# Reshaping a nanobody against a Tsi6 domain-containing protein

The target was a Tsi6 domain-containing protein from Bacteroidota.

Target sequence: MYTDLEDNLTKKYYHEIVGKALLQAKEEYERSPDTPMNISFYNQLLDIKKTVIDHNEVYTKDEAYKKYPMAVMITRNFVAEEANIDYANMLKDIVWGISLYPTMIEE

Starting nanobody, numbered sequentially along the chain: EVQLVESGGRLVRTGGSLRLSCAASGFTFPIYWMGWFRQAPGKEREVVAAIRIRDGSTWHADSVKGRFTISRDNAKNTVYLQMNSLKPEDTAVYYCAAITGSGPSGRIRFYWGQGTQVTVSS

Computed backbone of the complex, before any changes:
Amino acid sequence: MYTDLEDNLTKKYYHEIVGKALLQAKEEYERSPDTPMNISFYNQLLDIKKTVIDHNEVYTKDEAYKKYPMAVMITRNFVAEEANIDYANMLKDIVWGISLYPTMIEE
Amino acid sequence: EVQLVESGGRLVRTGGSLRLSCAASGFTFPIYWMGWFRQAPGKEREVVAAIRIRDGSTWHADSVKGRFTISRDNAKNTVYLQMNSLKPEDTAVYYCAAITGSGPSGRIRFYWGQGTQVTVSS
């Protein structure tokens, strides 16, 4: 069961959910490589890991949502029958957490 | 208080038609999707049809395509399920569902109505 990021707002947990989302996004891309959203989500997650986590780049909330539209895309394109709810919520939390990441405690 | 109020379920003959409605109220986040699920005795709940509130795009399960149509009232958070060419296998409790956001990230959350019984007799 997925634990909401707001309930464990630490860099350790943020790294964990980015890692889990990357694994799921890779599986979705490999399962359906012709679906444009699948490759887009995978590439956005790779870029978040590189810029936010590895390079400590700082983004405002507005900048993060503009650069990483996956949180909006997953909401707008959600199909109830096919939805992985935990994965979708993980993506939304990851984008929400970008602007907060520099201030998260390590734990 | 968040509410989904279903209506319209009843007994109909095979080949008949029925229209279900569901009105949503009390939501603090925008509703992203509304839809209909059904559960027959001894079976798992399954999605029947869904509509994206933002643009009205729809999805229907293969088992009901061409027979059932989901639609909405643009002025209200109300959706309908028009059910035509009804079959005994369509007998089930039909649940309205709404998919909305929650928390600071807008996480996806489901809300359910109480259900309305549809019975299709031979």
């Amino acid at each position: 069961m997925y634990t909401d990021l707001e309930d464990n707002l630490t860099k350790k947990y943020y790294h964990e959910i980015v890692g889990k989302a990357l694994l799921q996004a890779k599986e979705e891309y490999e399962r359906s490589p012709d679906t444009p959203m699948n490759i887009s989500f995978y590439n956005q997650l790779l870029d978040i890991k590189k810029t936010v986590i590895d390079h400590n780049e700082v983004y405002t909330k507005d900048e993060a949502y503009k650069k990483y539209p996956m949180a909006v895309m997953i909401t707008r394109n959600f199909v109830a029958e096919e939805a992985n709810i935990d994965y979708a919520n993980m993506l939304k939390d990851i984008v929400w957490g970008i602007s907060l990441y520099p201030t998260m405690i390590e734990e | 208080e968040v509410q989904l109020v279903e209506s319209g379920g009843r007994l109909v003959r095979t080949g008949g038609s029925l229209r279900l409605s569901c009105a949503a109220s009390g939501f603090t986040f925008p509703i992203y999707w509304m839809g209909w699920f059904r559960q027959a005795p001894g079976k798992e709940r399954e999605v029947v049809a869904a509509i994206r509130i933002r643009d009205g795009s729809t999805w229907h399960a293969d088992s009901v395509k061409g027979r059932f149509t989901i639609s909405r009232d643009n002025a209200k958070n109300t959706v309908y399920l028009q059910m035509n060419s009804l079959k005994p296998e369509d007998t089930a409790v039909y649940y309205c569902a709404a998919i909305t956001g929650s928390g600071p990230s807008g996480r996806i959350r489901f809300y359910w109505g109480q259900g309305t019984q549809v019975t299709v007799s031979s």

Every structure and binding outcome here is a prediction, with no experimental measurement behind it.

## The loops facing target F78 and K92

The first candidate swapped Y to N at position 32, R to F at position 52, G to A at position 106 and F to L at position 110. Modeling suggested far looser binding than for the template, meaning the best design so far, here the starting nanobody. The original residues had contacted target T75, R76, K92 and I85, respectively, but no reliable complex emerged to show what went missing.

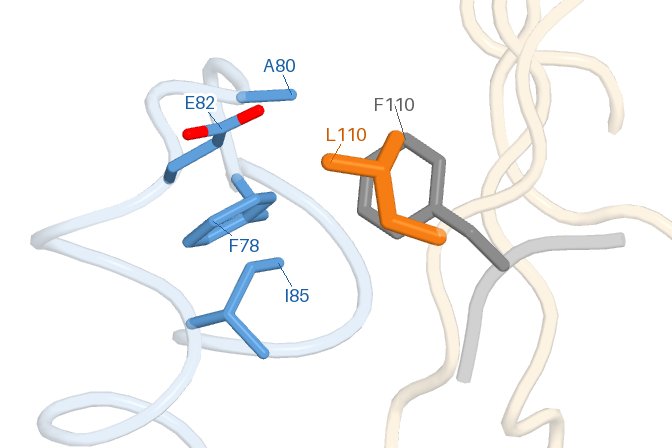
F to L at position 110 near target I85, with the old side chain gray, the new orange and target residues blue. Dashes in these pictures mark polar contacts in a single prediction; only those that persist from model to model count as bonds in the text.

With W to R at position 33, I to V at position 99 and I to L at position 108, the predicted grip barely changed, so the template stayed. Binder R33 added a hydrogen bond to target R76's backbone, and L108 reached target I85. Lost packing at binder positions 33 and 99 may have offset those gains.

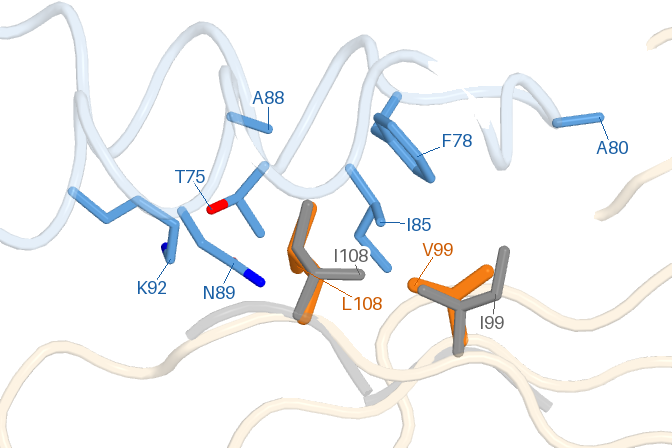
I to L at position 108 and I to V at position 99, near target F78.

Given R to D at position 54, S to P at position 105 and I to F at position 108, the candidate was expected to fall short of the template. Phenylalanine packed more widely, but proline, lacking a hydroxyl, lost serine's hydrogen bond to target D93.

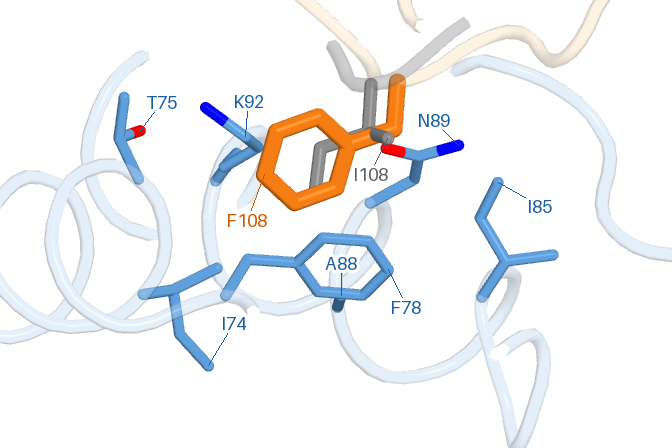
I to F at position 108, near target I74 and F78.

Relative to the template, I to L at position 99, G to N at position 103, S to T at position 105 and I to Q at position 108 made the computed interaction far weaker. The binder's placement was uncertain, though polar glutamine may have been a poor substitute for isoleucine against target F78.

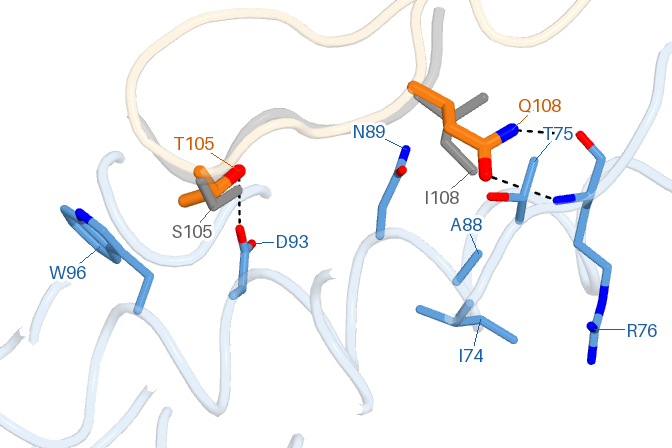
I to Q at position 108 and S to T at position 105, near target N89 and D93.

## CDR3 along the target's D93 helix

With Y to F at position 32, W to Y at position 59, P to R at position 104 and R to S at position 107 in place, the binder was predicted to underperform the template badly. It could not be positioned dependably. Binder R107 had formed salt bridges with target D4, E6 and D93, which neutral serine cannot supply.

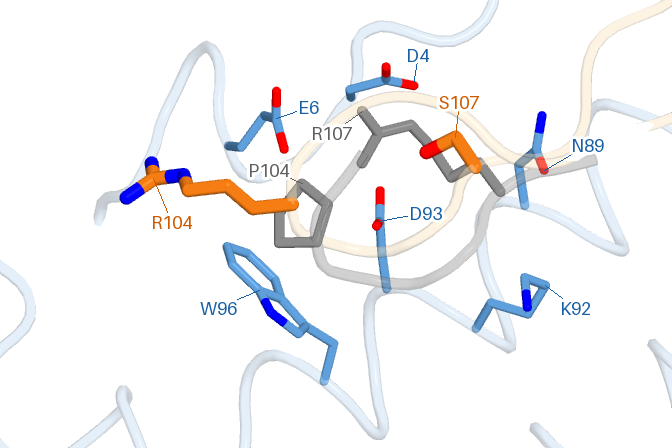
R to S at position 107 and P to R at position 104, near target E6 and D93.

Following S to G at position 105, I to D at position 108 and F to M at position 110, modeled binding was much weaker. No trustworthy arrangement emerged, but burying a charge where isoleucine had met target F78 would plausibly be costly.

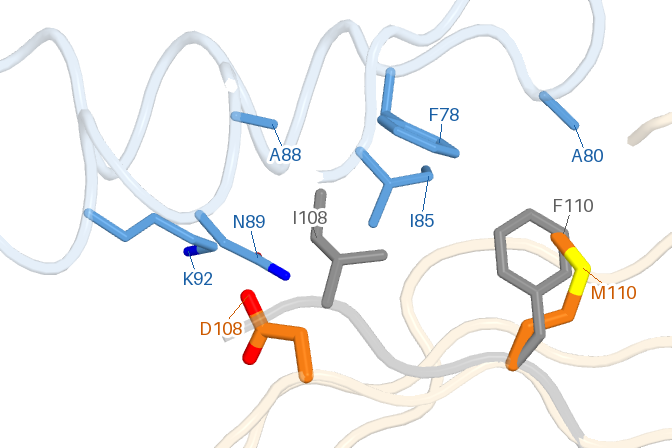
I to D at position 108 and F to M at position 110, overlaid on the template's pose near target F78 and I85.

## The rim around target R76

The modeled complex suggested that R to I at position 52, I to V at position 99 and G to L at position 106 loosened binding. Binder L106 kept the backbone hydrogen bond to target K92. However, binder I52 lost the bond to target R76, and the shorter V99 no longer reached target F78 and A80.

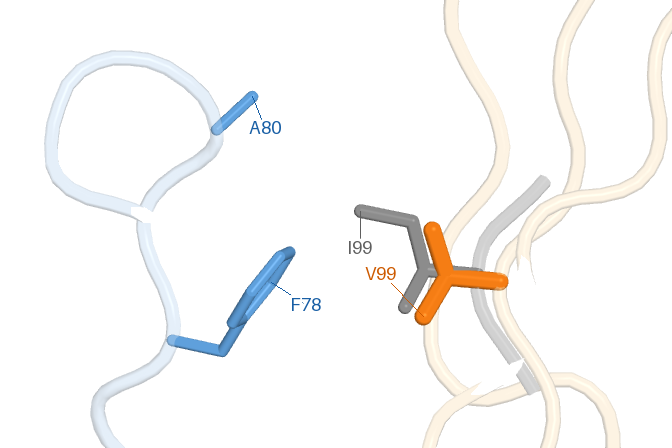
I to V at position 99, near target F78 and A80.

With W to R at position 33, R to N at position 52, R to D at position 54 and I to L at position 108, the predicted grip tightened, and this became the template. Binder R54 had held a positive charge near target R76, whereas binder D54 and D55 now formed salt bridges with it. Binder R33 bonded to the backbone of target T75, R76 and F78, and L108 added target I85, though binder I99 lost its packing. Better charge matching may have helped, but no swap was isolated.

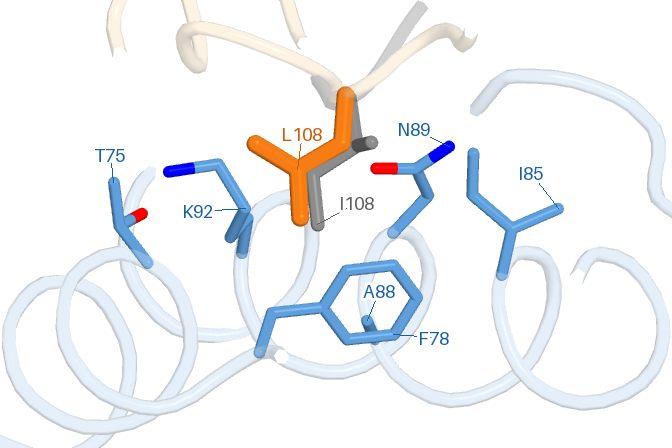
I to L at position 108, near target F78, I85 and K92.

## CDR1 and the target's acidic patch

Given Y to Q at position 32, R to T at position 33, S to Y at position 105 and R to N at position 107, the candidate was expected to fall far short of the template. Its binding geometry was unresolved. Gone were the arginines that had engaged the target's backbone around R76 and its acidic patch around D93.

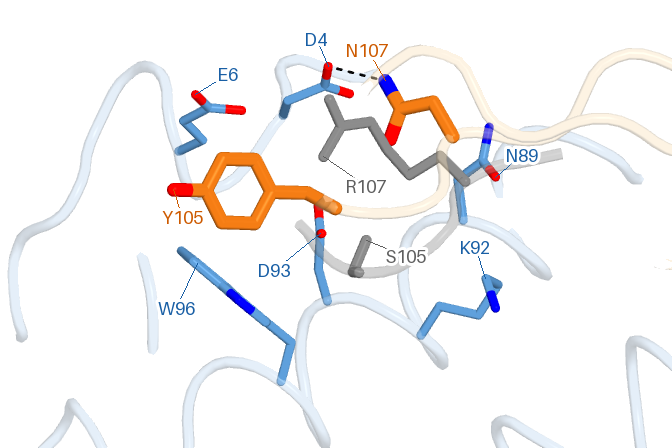
R to N at position 107 and S to Y at position 105, near target D93 and W96.

Relative to the template, Y to V at position 32, M to R at position 34, A to M at position 50 and R to H at position 107 made the predicted interaction stronger, and all were kept. Binder H107 traded arginine's salt bridges for a hydrogen bond to target D93, while the other new residues made little or no contact. Binder R33 and N52 settled against target R76, but the contacts did not clearly explain the gain.

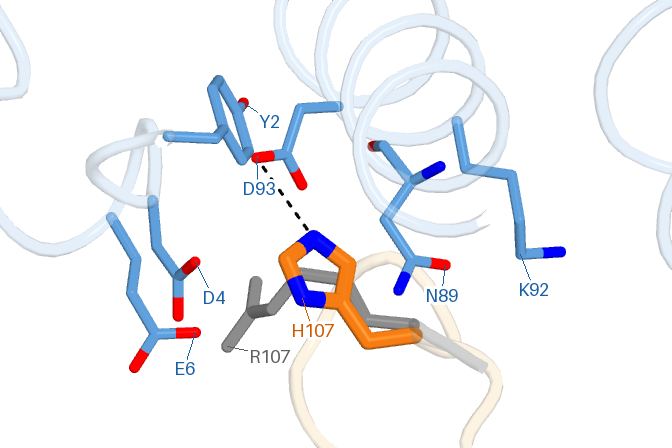
R to H at position 107, near target D4, N89 and D93.

## The surface around target I85

With R to T at position 33, S to F at position 105, L to F at position 108 and F to M at position 110 in place, the modeled binder appeared far weaker than the template. It shifted, with F105 lying against target K61 and Y65, away from D93, and the salt bridges to target R76 broke.

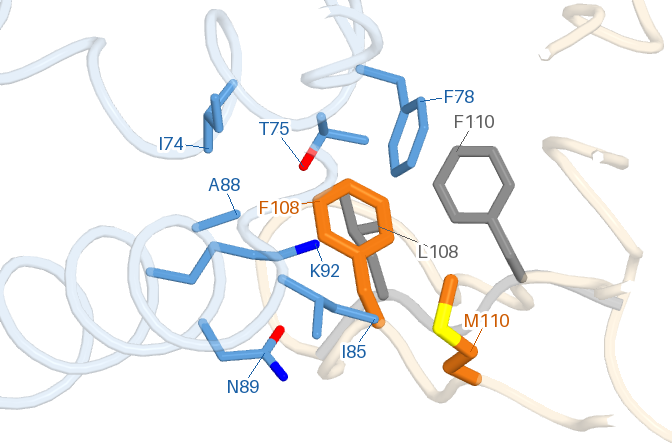
L to F at position 108 and F to M at position 110, near target I85.

Following F to D at position 29, G to V at position 101 and F to A at position 110, the binder was predicted to bind more strongly and became the template. Alanine gave up phenylalanine's packing against target F78 and I85, but binder W112 reached target A80, perhaps given room, and binder G106 regained a bond to target K92. Binder V101 only grazed target T75, and D29 made no lasting contact.

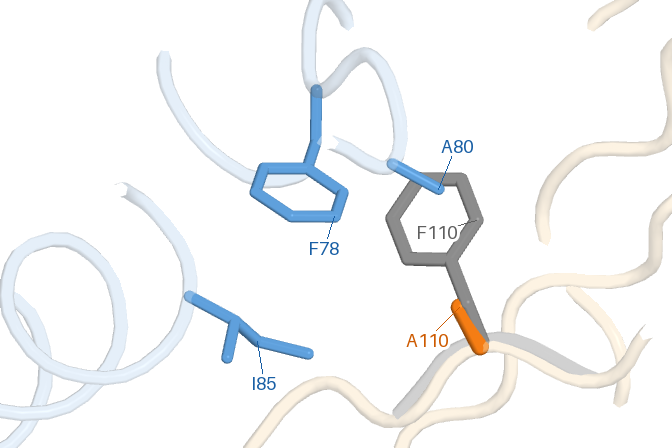
F to A at position 110, near target F78, A80 and I85.

## Binder position 108 and the network around target R76

The model suggested that R to V at position 33, N to D at position 52, S to Q at position 105 and L to N at position 108 greatly loosened binding. Binder D52 gained a salt bridge to target R76, but D54 and D55 lost theirs. Valine made none of arginine's contacts, and asparagine packed less than leucine.

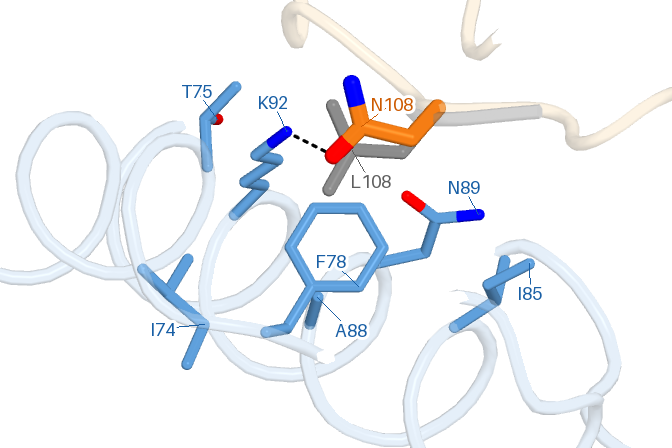
L to N at position 108, near target F78 and K92.

With R to W at position 33, M to A at position 50, H to R at position 107 and L to F at position 108, the computed grip loosened sharply. Binder R107 recovered salt bridges to target D4 and E6, but W33 lacked arginine's bonds to the target backbone, and binder D54 lost its bridge to target R76.

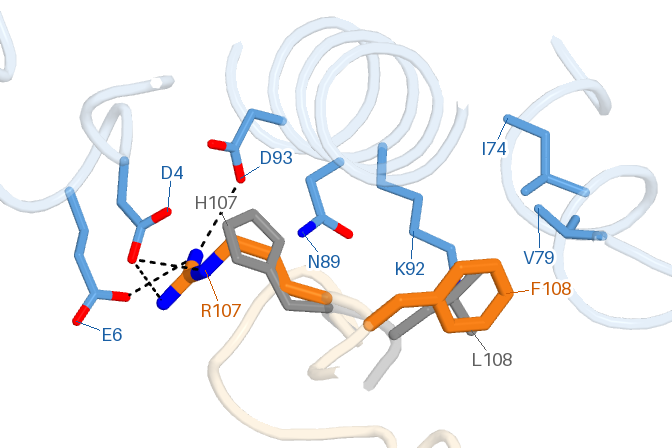
L to F at position 108 and H to R at position 107, near target D4 and K92.

Given M to N at position 50, D to Y at position 54, S to I at position 105 and L to F at position 108, the candidate was expected to trail the template by far. Tyrosine removed a salt bridge to target R76, and isoleucine removed a hydrogen bond to target D93.

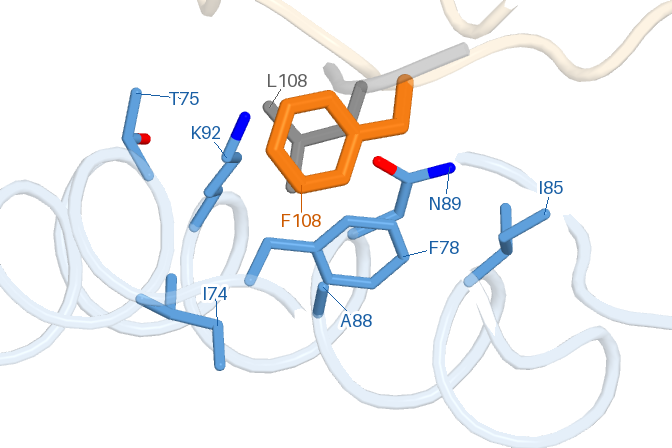
L to F at position 108, near target F78, A88 and K92.

Relative to the template, R to L at position 33, G to W at position 106, H to Y at position 107 and L to Y at position 108 made the predicted interaction far weaker. No convincing complex formed. Consecutive bulky aromatics may have crowded a loop that had bonded to target N89, K92 and D93.

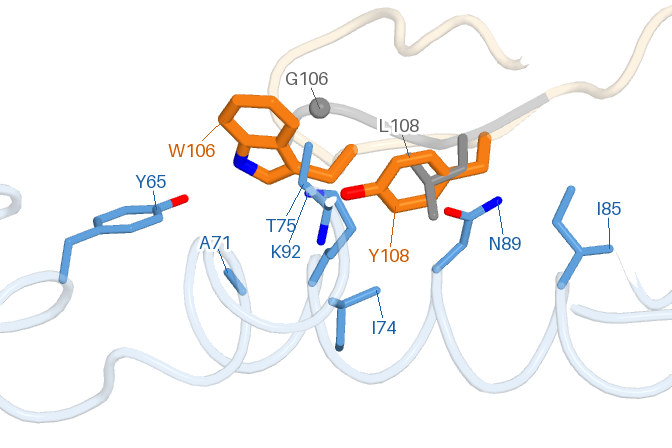
L to Y at position 108 and G to W at position 106, overlaid on the template's pose near target N89 and K92.

## What this target wants

The best design was the candidate that introduced D29, V101 and A110. It was predicted to bind far better than the starting nanobody, with a confidently modeled interface.

Final sequence: EVQLVESGGRLVRTGGSLRLSCAASGFTDPIVRRGWFRQAPGKEREVVAMINIDDGSTWHADSVKGRFTISRDNAKNTVYLQMNSLKPEDTAVYYCAAITVSGPSGHLRAYWGQGTQVTVSS

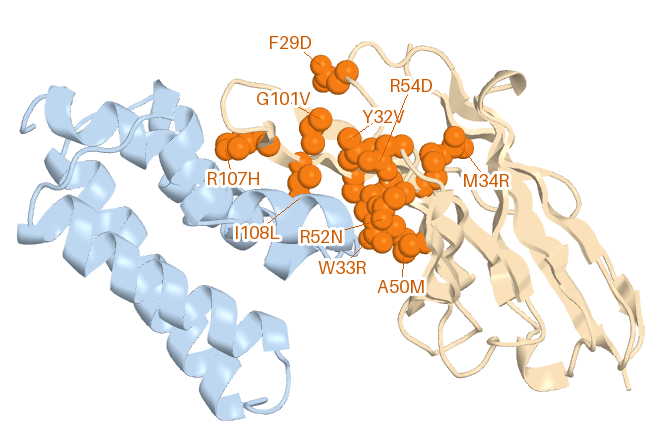
The final complex, with the target pale blue, the binder pale orange and side chains changed from the start as orange spheres.

The predictions favored surrounding target R76 with acidic and polar binder residues: D54 and D55 for salt bridges, N52 and S57 for hydrogen bonds. Binder R33 supplied a long hydrogen-bond donor for the nearby target backbone.

In the binder's CDR3, they favored S105 and H107 bonding to target D93, P104 against target W96, and aliphatic I99 and L108 against target F78. Alanine sufficed at position 110.

The choices to avoid were replacing binder S105, putting an aromatic, polar or charged residue at 108, and removing R33 once it was established. Every such candidate was predicted to bind worse, although each carried other swaps that could share the blame.